# A nanobody against the helical face of FliS

An arginine stands in the middle of a helical face of FliS, the flagellar export chaperone of Domibacillus, with hydrophobic side chains nearby. A nanobody modelled against this face was mutated in successive trials, each built on the best design so far, the current lead. All structures, and all gains, losses and neutral effects, were computational estimates rather than measurements.

Target sequence: MNRKQAREMYVQNAIATASPVEMASLLLQESIKCMKKAKVSMEGSNRFEQNLHLKRAQQCIMEIVPFLNEKTKEGQSVSIVYRRINAMLVEANVKSDLVLIDEAERMVSSLYQAWQDSRKPQ

Starting nanobody: QVQLVESGGGLVQAGGSLRLSCAASRSISGIDAMGWYRQAPGKQRELVADISSRGSTIYADSVKGRFTIARDNAKNTAYLQMNSLKPEDTAVYYCNAIKDGRGITQLWGQGTQVTVSS

This is the structural model for those sequences.
Amino acid sequence: MNRKQAREMYVQNAIATASPVEMASLLLQESIKCMKKAKVSMEGSNRFEQNLHLKRAQQCIMEIVPFLNEKTKEGQSVSIVYRRINAMLVEANVKSDLVLIDEAERMVSSLYQAWQDSRKPQ
Amino acid sequence: QVQLVESGGGLVQAGGSLRLSCAASRSISGIDAMGWYRQAPGKQRELVADISSRGSTIYADSVKGRFTIARDNAKNTAYLQMNSLKPEDTAVYYCNAIKDGRGITQLWGQGTQVTVSS
């Protein structure tokens, strides 16, 4: 098991034991890291690493969706945002579009901020 | 309150074209993206096309090559040119705007019906 595989296993174990808010925060942070790595790979014309990192970023985003209460209007609305971010990452990968990744990263950072705010007591 | 208003829907024969417009009822700042979703009876709302303030576009696979989204940032207006329409495109089309800030806020239009007859 190389360092990369060990790190990924550690992150998955932390997610499995965390509360829903902590899980979402961890997944959003991992997605941001992957988007940053994807931008570096894209700038270096490394299509294999670009695809690897963008697929991981997408996985992190989409793992949050099942925990949203889609029976409510609020949950449906939030789910649409996560699905849109996934669509942005798919398109960025297909087009090698750095601007789309930057925009997705900004949106994920805003979601991360919102989740962090929900953890704070009044 | 800011409202999004869609226009340009209607009935058209298969193979035809329609152009949808979506405008904000008043000036708003901080619009990151505008886009179109559609919902057919008994189905979930799905993304059709989206355009960011910097001009980056996203299209659903089912509409690529047939639909074109455009945006006028100064007017906070989005346009969807729909060509080569198919009966499967029949749906209510909703305009969406995403406003970045503390969290993400969405604005929705009331929807405009598009019906494509065979």

Nanobody positions are numbered sequentially, without an antibody numbering scheme. The central arginine is the target's R84.

## The CDR loops across the helices

Trial 1 changed D to R at position 32, in CDR1, where the aspartate had formed a salt bridge with the target's R106. Predicted binding of the mutant was greatly diminished. It could not be placed reliably, probably because an attractive charge pair had become two repelling arginines.

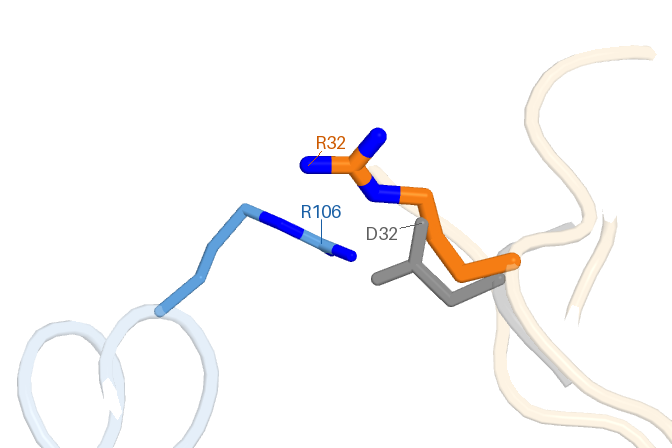
D to R at position 32, laid onto the lead's pose near target R106, with the old side chain gray, the new one orange and target residues blue. The close-ups each come from a single predicted structure, whose polar contacts are dashed; the text follows the consensus of the predictions, so the two can differ.

Trial 2 combined S to Y at position 56 in CDR2 with G to L at 101 and G to E at 103 in CDR3. The serine had rested against target L100; both glycines had grazed target S110, and G103 also A114. The changes seemed to hurt predicted binding badly. No dependable pose emerged. Added bulk or lost loop flexibility could have been responsible, but no single mutation could be blamed.

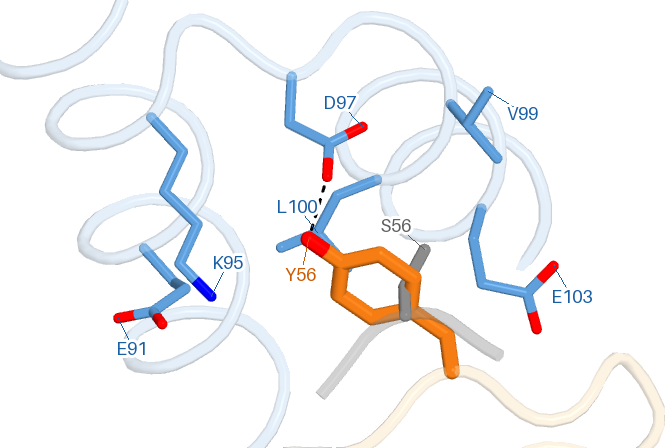
S to Y at position 56, with target E91, K95, D97, V99, L100 and E103.

Trial 3 changed I to E at position 98, a CDR3 residue that had lain against target R84 and M107. In the presence of the glutamate, modelled binding appeared far weaker, and the pose was uncertain. Although an acid might seem a good partner for R84, this spot probably needed a hydrocarbon to cover the methionine and the arginine's aliphatic stem.

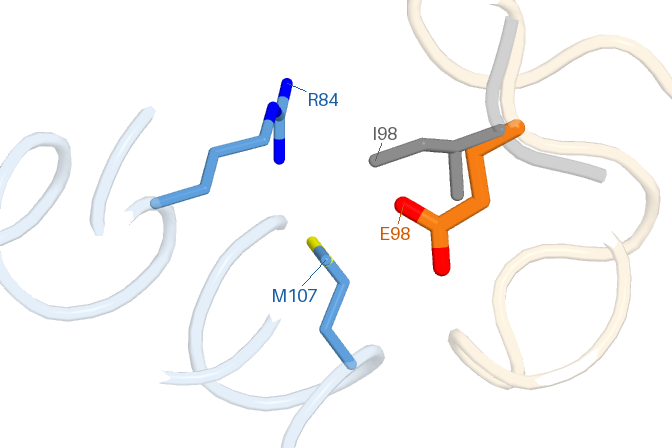
I to E at position 98, laid onto the lead's pose beside target R84 and M107.

Trial 4 changed A to S at position 33, in CDR1, which had only brushed target R84. The predicted binding outlook was neutral. The new hydroxyl hydrogen-bonded to R84, perhaps gaining no more than it cost to strip away its water. The mutation was not kept.

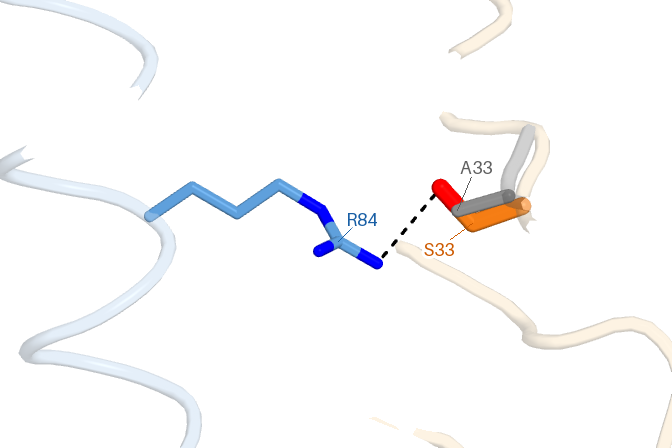
A to S at position 33, beside target R84.

Trial 5 combined R to G at position 54 in CDR2 with D to L at 100 and G to A at 101 in CDR3. On the target, the arginine had contacted V99, the aspartate had made a salt bridge to R106 and a hydrogen bond to S110, and the glycine had skimmed S110. The mutant's predicted binding was diminished. G54 only grazed target E103, and A101 made no lasting contact. The new leucine reached target M107, but the nanobody's I104 lost it. The leucine's contact apparently did not repay the combined losses.

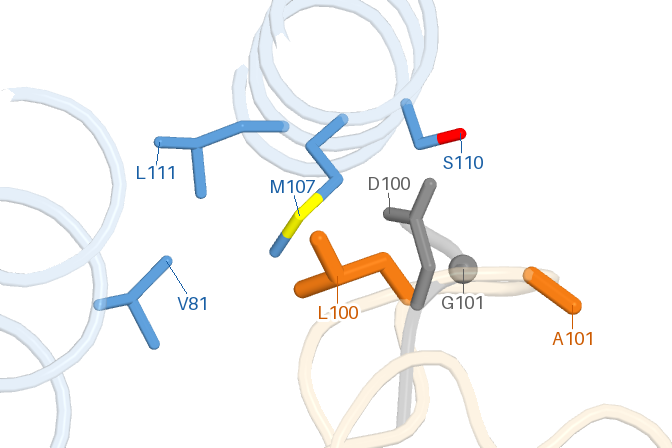
D to L at position 100 and G to A at 101, with the old binder laid onto the new pose beside target V81, M107, S110 and L111.

## CDR2 and the neighbouring loops

Trial 6 changed S to G at position 56, removing the side chain that had touched target L100. The change seemed to hurt predicted binding. Glycine kept no steady hold on the target, suggesting that even a small contact mattered here, although a looser loop may also have contributed.

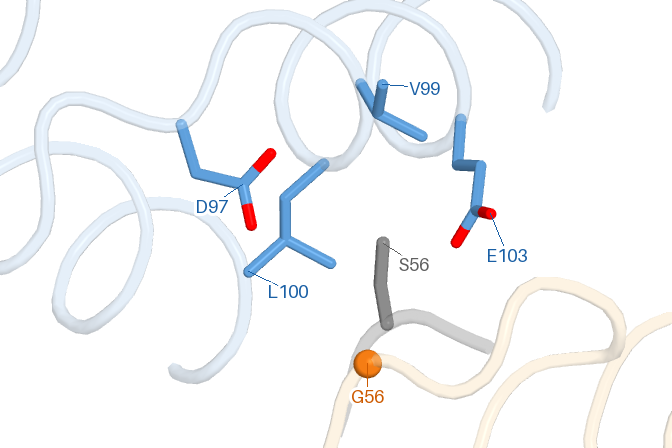
S to G at position 56, with target D97, V99, L100 and E103.

Trial 7 combined D to Y at position 32, S to H at 52 and S to V at 56. The old residues had, respectively, paired with target R106, hydrogen-bonded to E103 and touched L100. With these mutations, modelled binding appeared severely diminished. The pose was unreliable. Two polar partnerships had been disturbed at once, a plausible cause, but the individual effects were unresolved.

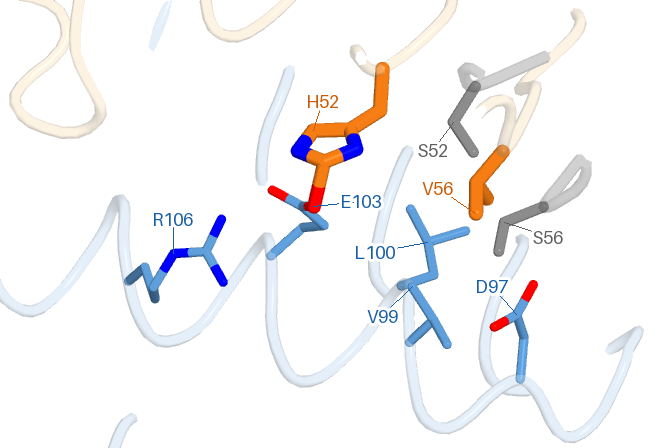
S to V at position 56 and S to H at 52, with target D97, V99, L100, E103 and R106.

Trial 8 combined D to Y at position 50 in CDR2, G to Y at 101 and Q to T at 106 in CDR3. D50 had nestled against target R84 in a salt bridge, and G101 had skimmed target S110. The glutamine had touched target V81 and hydrogen-bonded to S77, including its backbone. The predicted outlook was strongly negative. No trustworthy pose was found; the lost charge, two bulky rings and shorter reach at position 106 were all possible causes.

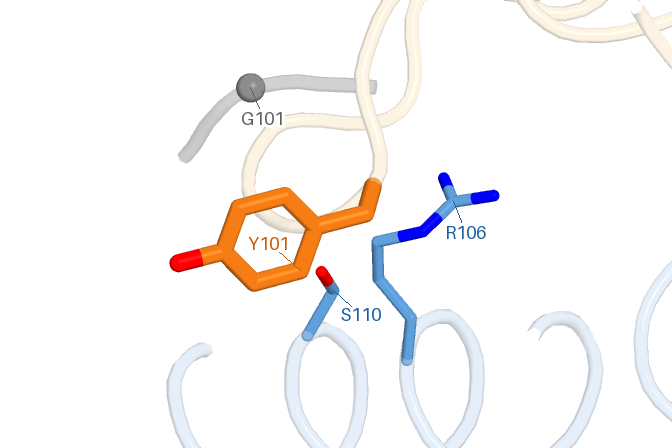
G to Y at position 101, laid onto the lead's pose near target R106 and S110.

## The hydrophobic patches and their polar borders

Trial 9 combined I to V at position 58 in CDR2, G to L at 101 and I to G at 104 in CDR3. I58 had covered target A87 and M88, G101 had grazed S110, and I104 had covered V81, M107, S110 and L111. The mutant's predicted binding was roughly preserved, and the lead stayed.

V58 kept the old contacts and added target E91 and L100. G104 lost contact, but L101 took over target V81, M107 and S110, suggesting that this patch could be covered from either position. The nanobody's D100 lost its bonds to target R106 and S110, while its R54 gained a salt bridge to E103 and its R102 reached Q113.

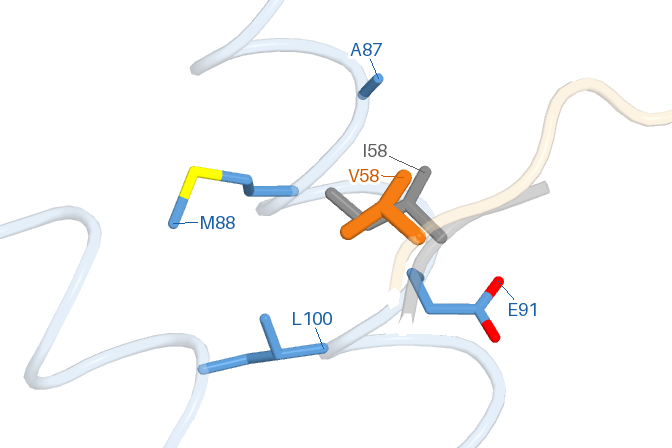
I to V at position 58, with target A87, M88, E91 and L100.

Trial 10 combined T to Y at position 57 in CDR2, D to E at 100 and I to P at 104. The threonine had brushed target E91 and K95, the aspartate had bonded to R106 and S110, and the isoleucine had covered the patch around M107. The changes seemed to hurt predicted binding. Y57 added only a glancing touch on target L100, E100 merely grazed R106, and P104 retained just V81 and L111. A new hydrogen bond from the G101 backbone to target S110 apparently could not offset the thinner contacts.

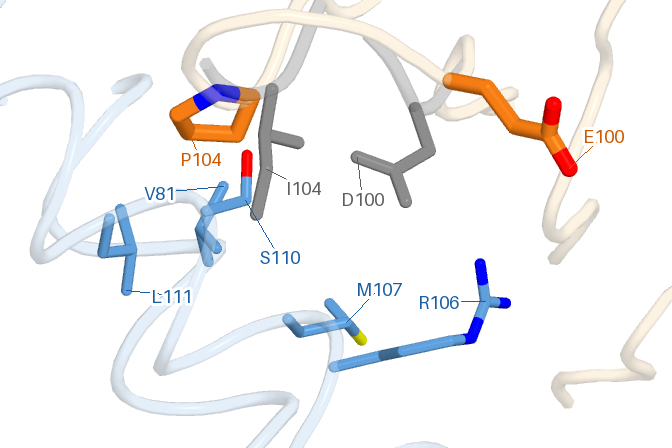
I to P at position 104 and D to E at 100, with target V81, R106, M107, S110 and L111.

Trial 11 changed R to H at position 54, which had leaned on target V99. In the presence of histidine, modelled binding appeared essentially unaffected. H54 kept that contact and hydrogen-bonded to target E103, while the nanobody's D100 lost its salt bridge to R106. Gain and loss may have cancelled, and the mutation was not kept.

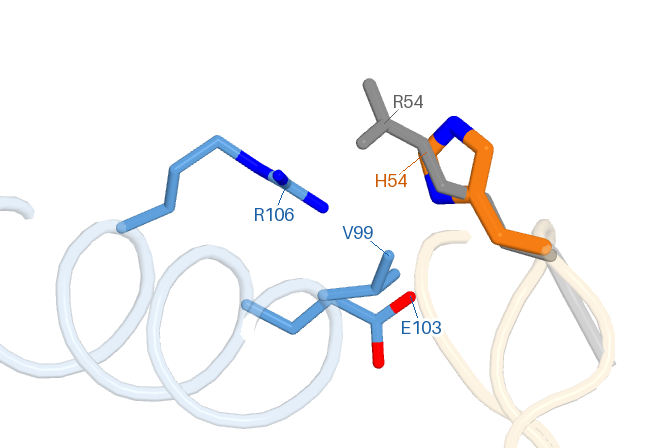
R to H at position 54, with target V99, E103 and R106.

## The base of CDR2, facing R84 and M88

Trial 12 changed D to T at position 50, the salt-bridge partner of target R84. The predicted outlook was strongly negative. The mutant had no reliable pose, plausibly because a neutral threonine could not balance the arginine's charge.

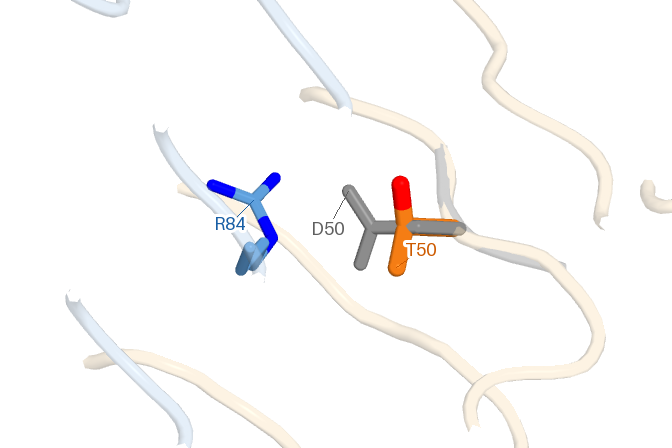
D to T at position 50, laid onto the lead's pose beside target R84.

Trial 13 changed I to T at position 58, which had covered target A87 and M88. The mutant's predicted binding was greatly diminished, and its placement was uncertain. The similarly shaped valine had been tolerated in trial 9, albeit with other mutations, so the likely problem was a hydroxyl against a nonpolar surface.

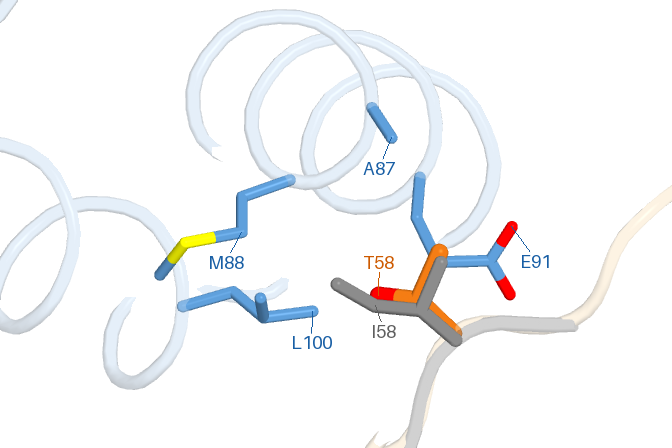
I to T at position 58, laid onto the lead's pose near target A87, M88, E91 and L100.

Trial 14 changed D to E at position 50, lengthening the acid that had paired with target R84. The change seemed to hurt predicted binding severely. Again no pose could be trusted. Together with trial 12, this suggested that the site needed both the charge and the short reach of aspartate.

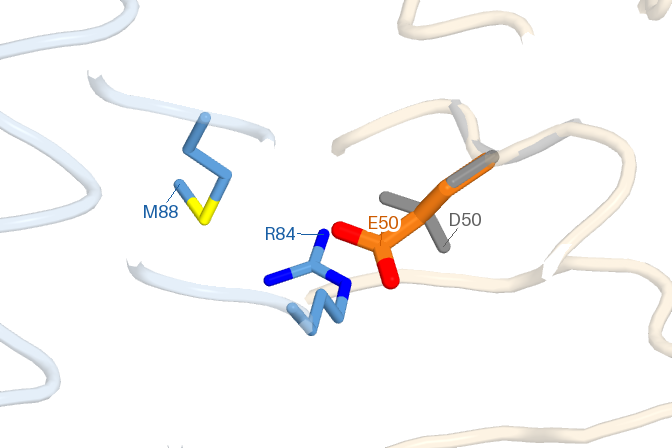
D to E at position 50, laid onto the lead's pose near target R84 and M88.

## The rim near D97 and the centre around R84

Trial 15 changed S to R at position 56, where serine had touched target L100. In the presence of arginine, modelled binding appeared enhanced, and this design became the current lead. R56 lay along target D97, V99 and L100 and formed a salt bridge with D97. Its long stem probably supplied the contact that glycine had lacked, while its charged tip reached an acid beyond serine's range.

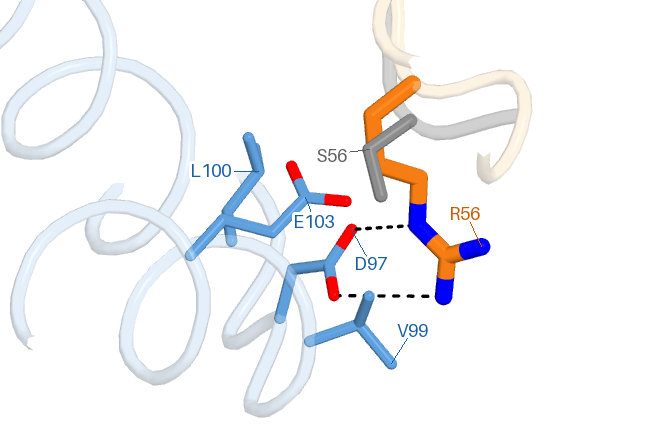
S to R at position 56, with target D97, V99, L100 and E103.

Trial 16 combined A to V at position 33, S to T at 52 and I to L at 98. The alanine had brushed target R84, the serine had hydrogen-bonded to E103, and the isoleucine had lain against R84 and M107. The predicted outlook was positive, and all three mutations entered the current lead.

V33 now contacted target M107, as did the nanobody's D32. T52 kept the hydrogen bond and also pressed against target E103, while L98 retained only R84. In the framework, Y37 gained contact and a hydrogen bond with target R84, and W108 lost I80. These modest changes probably tightened the fit, though none could be credited alone.

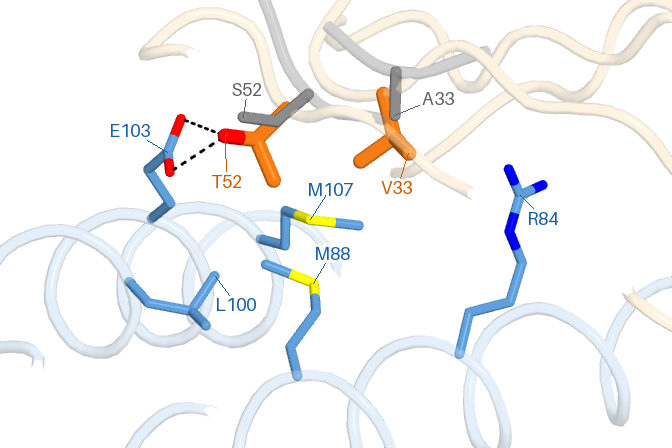
S to T at position 52 and A to V at 33, with target R84, M88, L100, E103 and M107.

Trial 17 changed N to T at position 96, in CDR3, where asparagine had hydrogen-bonded to target R84. The mutant's predicted binding was enhanced, and it became the current lead. T96 kept a hydrogen bond and also fitted against the arginine, probably helped by its methyl group. The nanobody's L98 reached target M107, Q106 hydrogen-bonded to R84, and W108 regained I80. These gains apparently outweighed the loss of the Y37 hydrogen bond to target R84, the I58 contact with A87 and the Q106 bond to the backbone of S77.

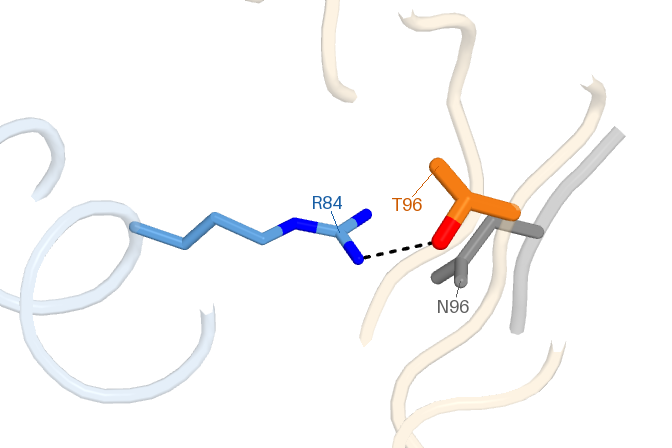
N to T at position 96, beside target R84.

## The whole interface

The best design overall came from trial 17. It carried A to V at position 33, S to T at 52, S to R at 56, N to T at 96 and I to L at 98. Its interface was confidently modelled, and its predicted binding was far better than that of the starting nanobody.

Final nanobody: QVQLVESGGGLVQAGGSLRLSCAASRSISGIDVMGWYRQAPGKQRELVADITSRGRTIYADSVKGRFTIARDNAKNTAYLQMNSLKPEDTAVYYCTALKDGRGITQLWGQGTQVTVSS

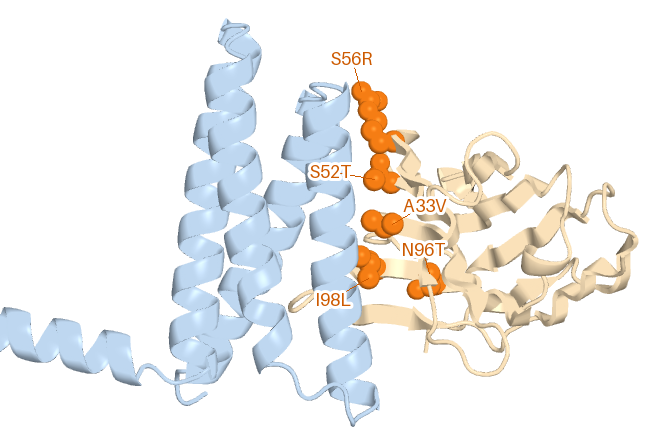
The final complex, with the target pale blue, the nanobody pale orange and side chains that differ from the start as orange spheres.

## What this face of FliS wants

The predictions favored surrounding target R84 with aspartate at position 50, threonine at 96 and an aliphatic residue at 98. Around it, they favored aspartate at 32 facing target R106, arginine at 56 reaching D97, and a small hydroxyl-bearing residue at 52 for E103. Aspartate at 100 also paired with R106, although that bridge could be traded for other contacts.

The favored designs kept hydrophobic cover on the target: position 58 over M88, positions 33 and 98 over M107, framework Y37 and W108 over I80, and position 104, or possibly 101 in its place, over the patch around V81 and M107.

The predictions argued against reversing the charge at 32, neutralizing or lengthening the acid at 50, removing the side chain at 56, and placing threonine at 58 or glutamate at 98. An added hydrogen bond alone brought no predicted gain; the successful mutants preserved the salt bridges and fitted more closely around them.